Substitutions in a minibinder against a winged helix-turn-helix regulator

Our target was a winged helix-turn-helix transcriptional regulator from Candidatus Borkfalkia, with this sequence: MRAIRLESMQNLHVAELNVLVILIDRLGTESKRLDYAELAEELGYSRNTIKYNIDKLAEAGLISKAGGKLTVIQDIFVEMPTG

The minibinder started out as: LLFLYITLHRSAGSRASSRSSSRRALRLLLKLMQAAVRVYRERKGRDPEEIAEEIREKFEEILEEDGDDVDVDAIIMVDEDGEIFVYIRVSPSQ

Co-folded model of the target and the binder:
């Protein structure tokens, strides 16, 4: 199971944090196209707010946008021991 | 320093009947995550074990207030380098 380095999130505004959290939930380690309107509905944001915060997360190096697909940058994850 | 693993569990084929439960689970997950980041930010520079304990205490407070009808599995650990790991799994109660 994987965990997220909190240091990577310490400078995020609350909207950026909320968007990152839902991206981690939906993507895990995969690269997928996601529906911004669906994310907006889940978080109670506008679609433009989702787009803005996704762009900010990409600028911060926490996600990658490529070919219309989103990926969470794996450097923020660490594999937790199962013991 | 800290890690958070996030997952929402949903019953198969029950999206309409689980909608409010899934949204409440998501809202609780967001609240817990916000609290962890806030404690970390406010306590920067302190002993990582003390920070982890404060996060556990904050999680307990939140779950006592808002954790009814939700199953939460949360682990807060500190490694040998002083990095704090957070794992949170939230699912609607069965």
């Amino acid at each position: 199971m994987r965990a997220i380095r909190l240091e990577s999130m310490q400078n995020l505004h609350v909207a950026e944090l909320n968007v990152l959290v839902i991206l981690i939930d939906r993507l895990g380690t995969e690269s997928k196209r996601l529906d911004y309107a669906e994310l907006a509905e889940e978080l109670g944001y506008s679609r433009n707010t989702i787009k803005y915060n996704i762009d900010k997360l990409a600028e911060a190096g926490l996600i990658s946008k490529a070919g219309g697909k989103l990926t969470v940058i794996q450097d923020i994850f660490v594999e937790m021991p199962t013991g | 320093l800290l890690f958070l693993y996030i997952t929402l569990h949903r019953s198969a084929g029950s999206r309409a009947s689980s909608r409010s439960s899934s949204r409440r689970a998501l809202r609780l997950l967001l609240k817990l995550m916000q609290a962890a980041v806030r404690v970390y930010r406010e306590r920067k520079g302190r002993d990582p074990e003390e920070i982890a304990e404060e996060i556990r205490e904050k999680f307990e407070e939140i779950l006592e207030e808002d954790g009814d009808d939700v199953d939460v599995d949360a682990i807060i650990m500190v490694d040998e380098d002083g990095e704090i790991f957070v794992y949170i799994r939230v699912s609607p109660s069965q």

All structures and outcomes here were computed, so what I say about binding reflects the predicted quality of the interface and has no experiment behind it.

The first step was L2I, in the binder's first strand, and predicted binding went up. L2 had rested against the target's L6 and shared a backbone hydrogen bond with it, whereas I2 only grazed the target's I4. The binder's F3 and Y5 also lost their packing against target I4 and R2. In the new model, the backbone of target I4 and L6 paired with the binder's third strand, so the gain may have come from that rearrangement. This design became the template, the best so far and the basis for further substitutions.

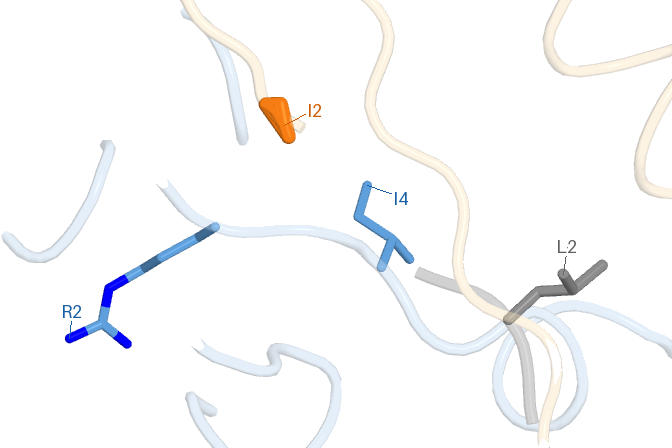
L2I near target R2 and I4, with the old binder overlaid on the new pose, the old side chain in gray, the new in orange and target residues in blue. Only one of the repeated predictions is pictured each time, with dashes for its possible hydrogen bonds; the text counts only contacts that most of the models share.

Next, L1I, I2F, L26F and Y87F in the binder were expected to lower affinity for the target. I1 brushed the target's R5, while F2 packed and paired backbones with it. In the first helix, F26 traded target E42 for V21, I22 and D25. In the third strand, F87 kept target M1 but lost A3 and M80. Any of these shifts could have been responsible, and the template stayed as it was.

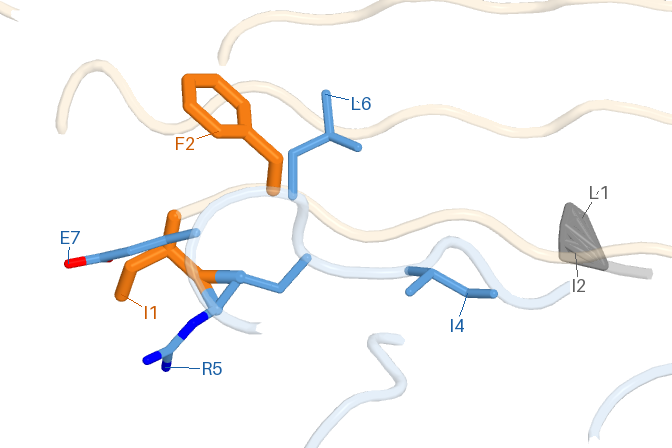
I2F and L1I near target I4, R5, L6 and E7, with the old binder overlaid on the new pose.

After R27S, A36G, R41F and F85L, modelled binding moved sharply downward. The variant could not be placed reliably on the target, so we have only the old contacts. The binder's R27 and R41 had hydrogen-bonded to the target backbone at E42 and Q10, A36 had touched target L6, and F85 had covered target I4, R5 and V78. Giving up polar anchors and nonpolar packing together was plausibly too much.

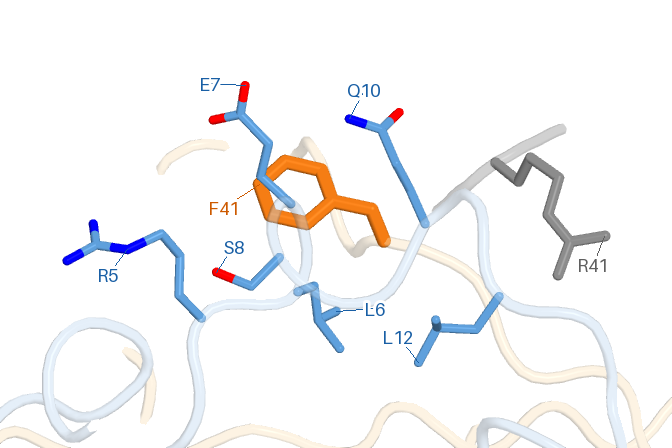
R41F overlaid on the earlier pose, near target residues including Q10 and L12.

With L1F, L4Q, R27S and Q34M, recognition of the target was predicted to continue about unaltered. Binder positions 1 and 4 had no lasting contact before or after. S27 lost the bond to target E42, and M34 kept the packing on target V14 and L17 without glutamine's hydrogen bond to N18. Those bonds therefore looked dispensable, at least in this combination. None of these substitutions was kept.

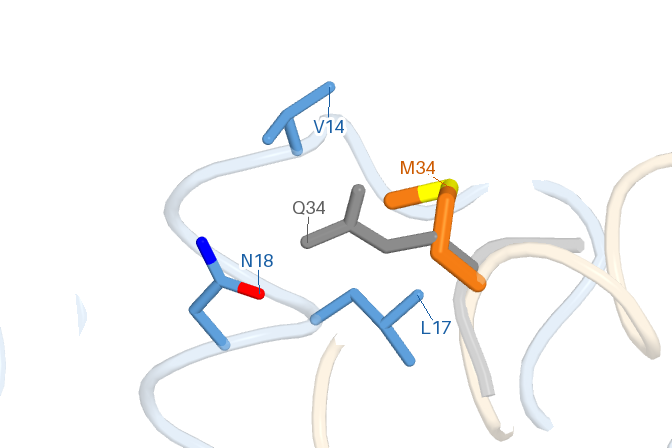
Q34M beside target V14, L17 and N18.

The computed verdict on D66H, in the binder's second helix, was reduced binding. The substitution removed a negative charge, but neither side chain stayed in touch with the target, so the contacts offered no explanation.

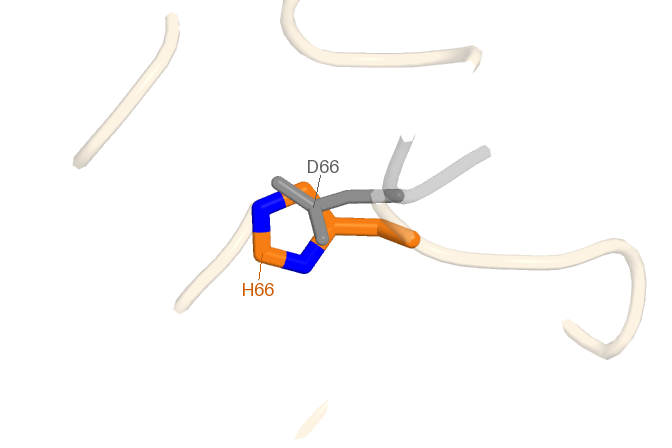
D66H, with no target residue near enough to draw.

Then came R89E, in the third strand: predicted binding probably went down. Neither the arginine nor the glutamate held a contact with the target, so the cause of any loss from this charge reversal remained unclear.

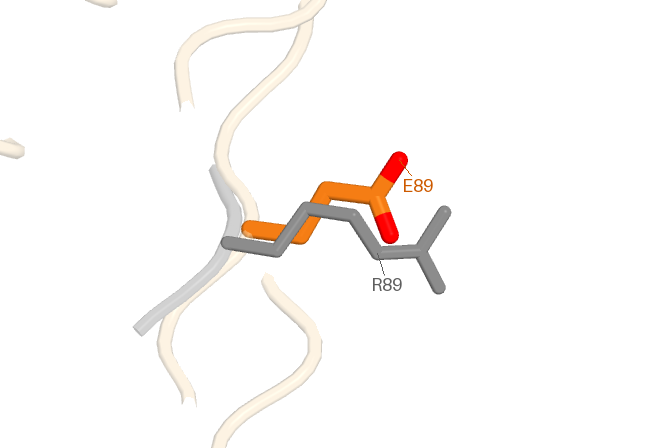
R89E, with no target residue in range.

When Y87H was made in this binder, predicted binding went down. The tyrosine had spanned the target's M1, A3 and M80, and the histidine reached only M1. In this template, the smaller, more polar ring apparently covered less of that nonpolar patch.

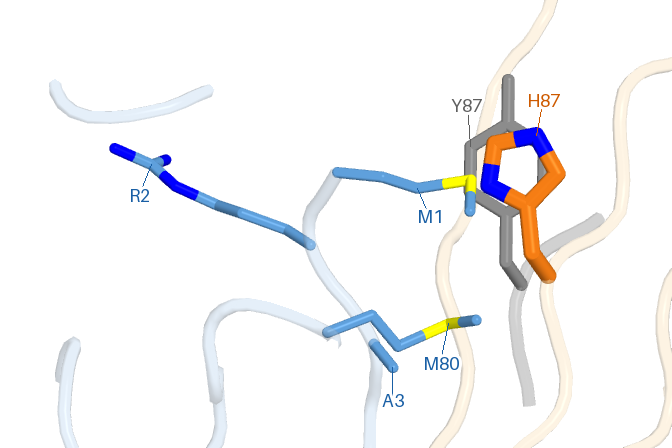
Y87H beside target M1, R2, A3 and M80.

Together, L4Y, R23K, R27S and L30F were expected to lower affinity. Y4 just reached the target's D25, and F30 added target L43 to the N18 and V21 that leucine had touched. However, K23 did not maintain arginine's salt bridge to target E41, and S27 lost the bond to target E42. Perhaps the added packing could not make up for releasing that acidic stretch, though this step isolated no single cause.

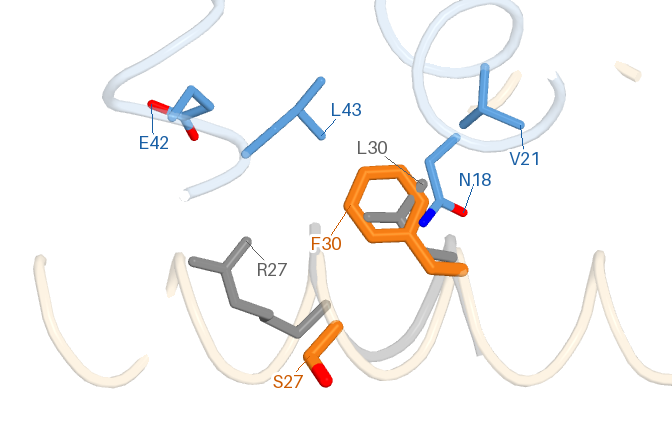
L30F and R27S with target N18, V21, E42 and L43.

Per the model, binding after L26Q and F85I fell far below the template's. Q26 hydrogen-bonded to target E42, where leucine had packed, and touched target I22. I85 left target I4, R5 and V78 for M80 and P81. Meanwhile the binder's Q34 lost target L17, and its first strand paired with the target again, much as at the start. I would infer that the aromatic ring helped seat the third strand, although L26Q may share the blame.

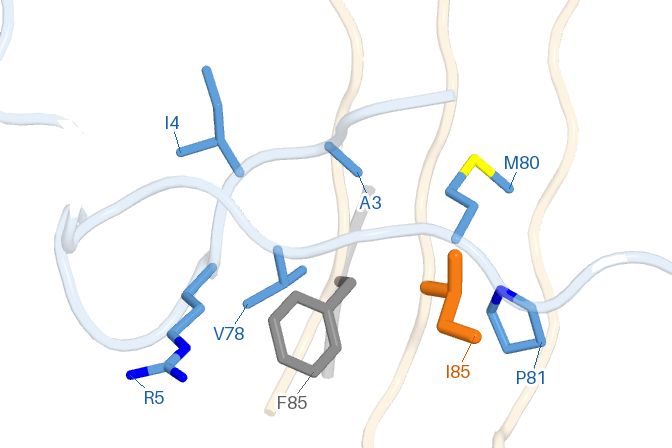
F85I among target A3, I4, R5, V78, M80 and P81.

With Y5L, R27K, M33R and Y40R, recognition was predicted to deteriorate severely, and no trustworthy bound structure emerged. In the template, Y5 had no lasting contact and R27 bonded to target E42. M33 lay against target M9 and V21, and Y40 against target L6, E7 and Q10. Burying a charge is costly, so arginine at these packing positions, especially in methionine's nonpolar site, was a likely problem.

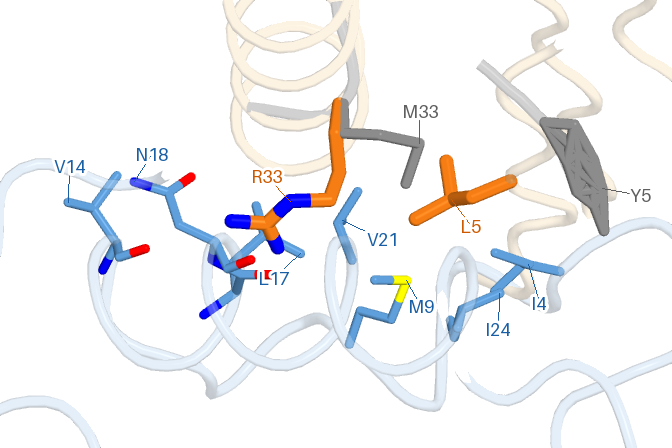
M33R and Y5L overlaid on the earlier pose, near target residues including I4, M9, L17 and V21.

For R27W with E83S, the model's verdict was reduced binding. Tryptophan lost arginine's bond to target E42 and found no other partner. Serine removed a negative charge from beside the target's E7, which might have relieved repulsion, but it made no contact of its own. Any such relief was evidently outweighed.

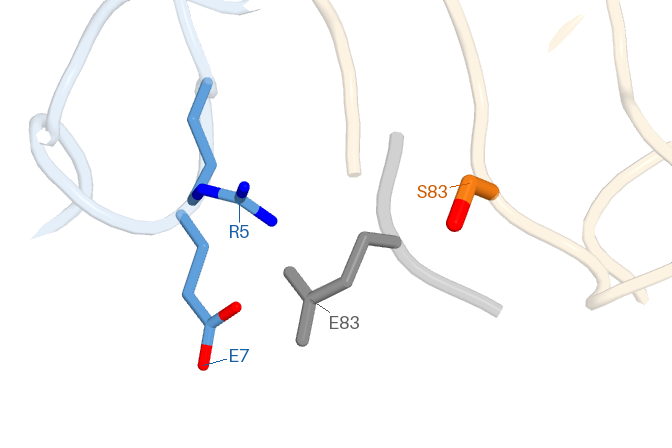
E83S near target R5 and E7.

On to Y40N with V86I: predicted binding went down. N40 still touched target L6 and Q10 and hydrogen-bonded to Q10, but it lost target E7, and the binder's K44 lost its own bond to Q10. I86 gave up both the backbone pairing with target I4 and the packing on L6, while the binder's first strand paired there again. As with L26Q and F85I, a return toward the starting arrangement accompanied a poorer result.

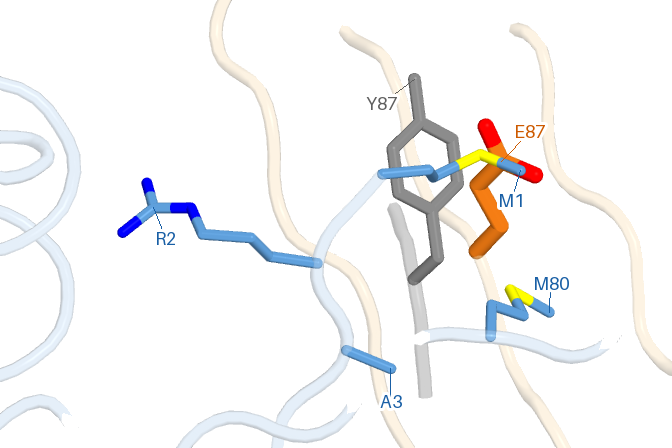
Y87E beside target M1, R2, A3 and M80.

Just ahead of that pair in the order of steps came Y87E, alone and on the same template, and there too predicted binding went down. Glutamate kept target M80 but lost M1 and A3, suggesting that a charged side chain suited that nonpolar patch poorly. Neither it nor the Y40N and V86I pair that followed was carried forward.

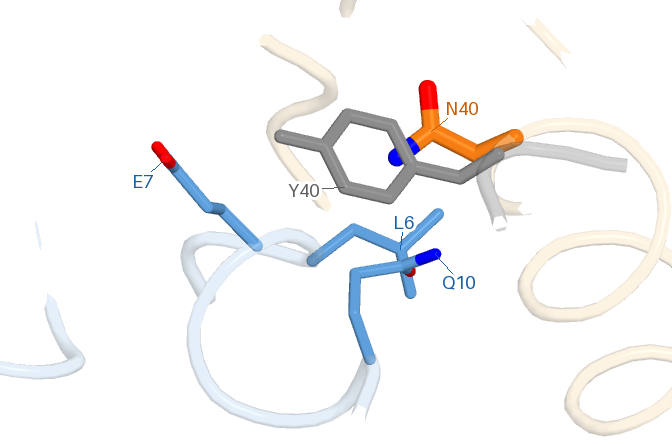
Y40N beside target L6, E7 and Q10.

L4Y on its own was expected to leave affinity about intact, and it was not kept. Leucine had made no lasting contact, while the tyrosine formed a backbone hydrogen bond with target A3, to no evident benefit. This suggested that the earlier loss with L4Y, R23K, R27S and L30F owed more to the helix substitutions.

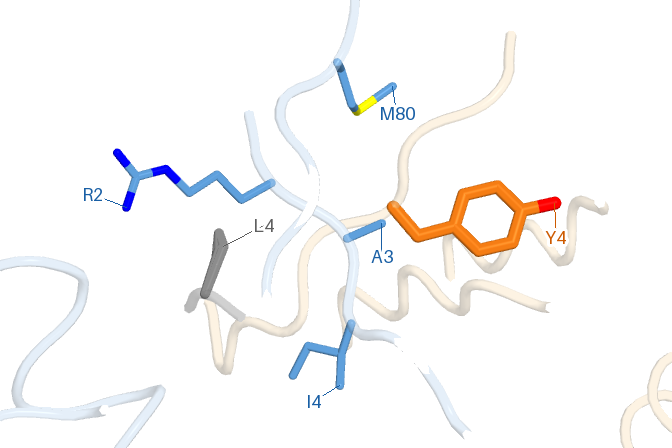
L4Y near target R2, A3, I4 and M80, with the old binder overlaid on the new pose.

After I84W, modelled binding moved neither up nor down, and the template kept its isoleucine. Both residues paired backbones with target L6 and packed against it. Strand pairing uses main-chain atoms, which may be why a much larger side chain was tolerated here.

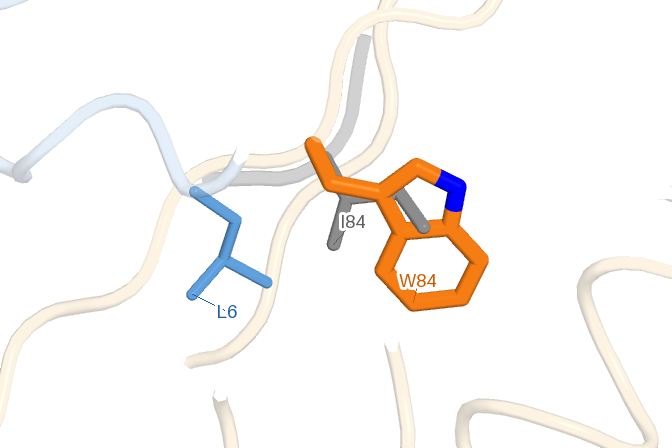
I84W beside target L6.

With L1I, Y5T, T7R and A36S, recognition of the target was predicted to improve, and this became the new template. Binder positions 1, 5 and 7 had no persistent contact before or after, and S36 sat against target L6 just as alanine had. The contacts did not explain the gain. An effect on the binder's own structure was possible, but no one substitution could be credited.

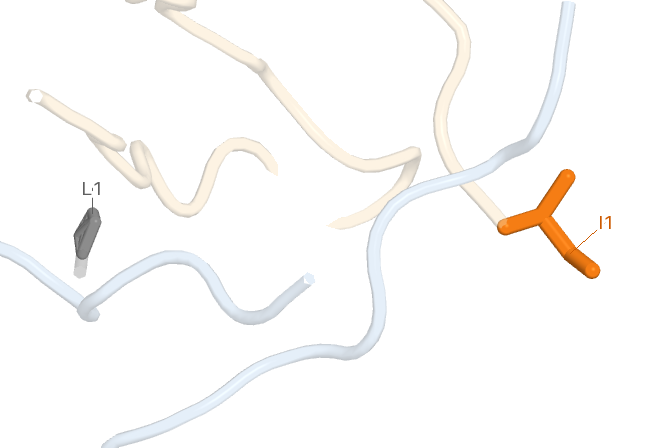
L1I, with the old binder overlaid on the new pose and no target residue near enough to draw.

The computed verdict on R41Y, K44T, F85M and V86I was greatly reduced binding. R41 had hydrogen-bonded to the target backbone at Q10 and L12, and K44 had bonded to Q10. Now Y41 only grazed Q10, and T44 made no contact. M85 retained target V78 but lost I4 and R5, and the binder's M33 and Y87 lost target L17 and A3. This time I86 kept valine's contacts, so the lost hydrogen bonds and aromatic packing seemed the likelier causes.

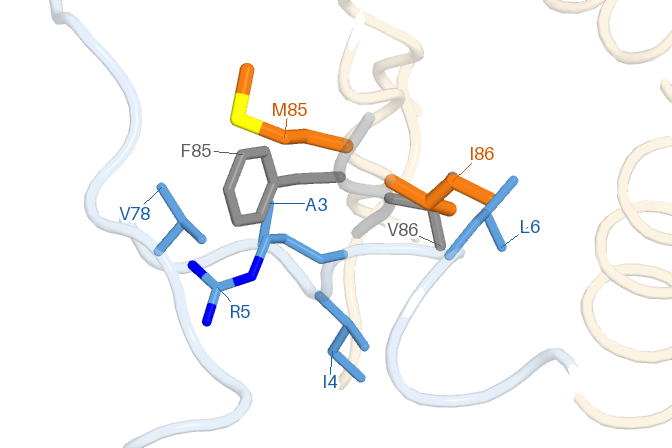
F85M and V86I with target A3, I4, R5, L6 and V78.

Next, S11R with D47P: predicted binding stayed put. Both positions lay in binder loops and had no lasting contact with the target in either form. The binder's M33 lost target L17 without apparent cost, and the template was unchanged.

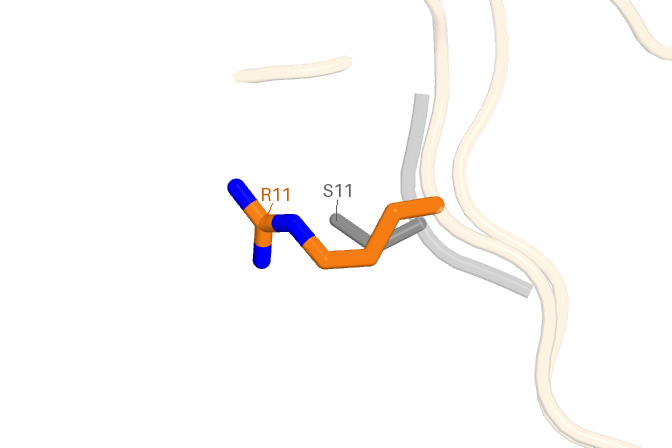
S11R, with no target residue in range.

When E60L and Y87H were made together, predicted binding went up, and both entered the template. Position 60, in the second helix, had no stable contact before or after. H87 preserved tyrosine's packing on target M1, A3 and M80 and added a hydrogen bond to the backbone of target R2, while the binder's I75 gained target M1. Recall that Y87H alone had done worse in the earlier template. Its fit apparently depended on context, whether E60L, the substitutions adopted in between, or both.

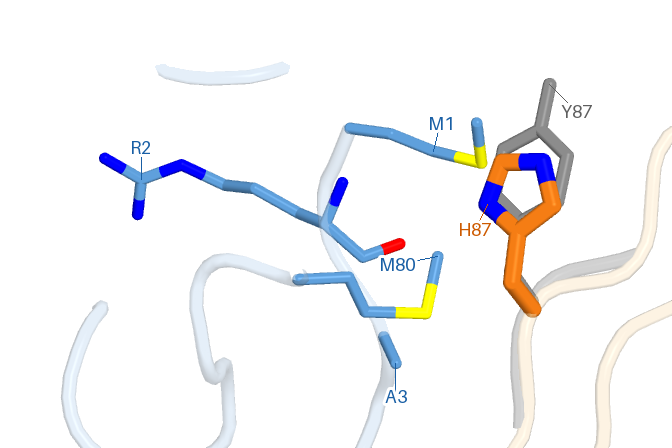
Y87H beside target M1, R2, A3 and M80.

That was the best design overall, carrying L1I, L2I, Y5T, T7R, A36S, E60L and Y87H. Its interface was predicted with confidence and ranked far above the starting one. Its sequence was: IIFLTIRLHRSAGSRASSRSSSRRALRLLLKLMQASVRVYRERKGRDPEEIAEEIREKFLEILEEDGDDVDVDAIIMVDEDGEIFVHIRVSPSQ

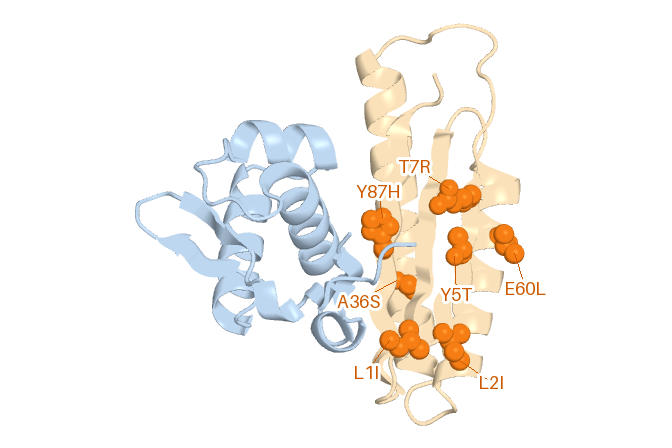
The final complex, with the target in pale blue, the binder in pale orange and side chains that differ from the start as orange spheres.

So what did this target want from a binder? The predictions favored pairing the binder's third strand with the target backbone, I84 against L6 and V86 against I4. Alongside that, they favored phenylalanine at position 85, over target I4, R5 and V78, and a ring at position 87 that spanned target M1, A3 and M80: tyrosine or, in a suitable context, histidine.

On the binder's first helix, the favored designs placed nonpolar L29, L30, M33 and V37 against the target surface around M9, L17 and V21, with a small residue at position 36 and Y40 against target L6. Long, positively charged side chains supplied the polar contacts, R41 and K44 around target Q10 and R23 at target E41.

The predictions argued against glutamate at binder position 87, and against variants that replaced F85, put arginine at positions 33 and 40, or removed R41. Those last warnings came from combined substitutions, so they mark places to treat with care without establishing the cost of each change.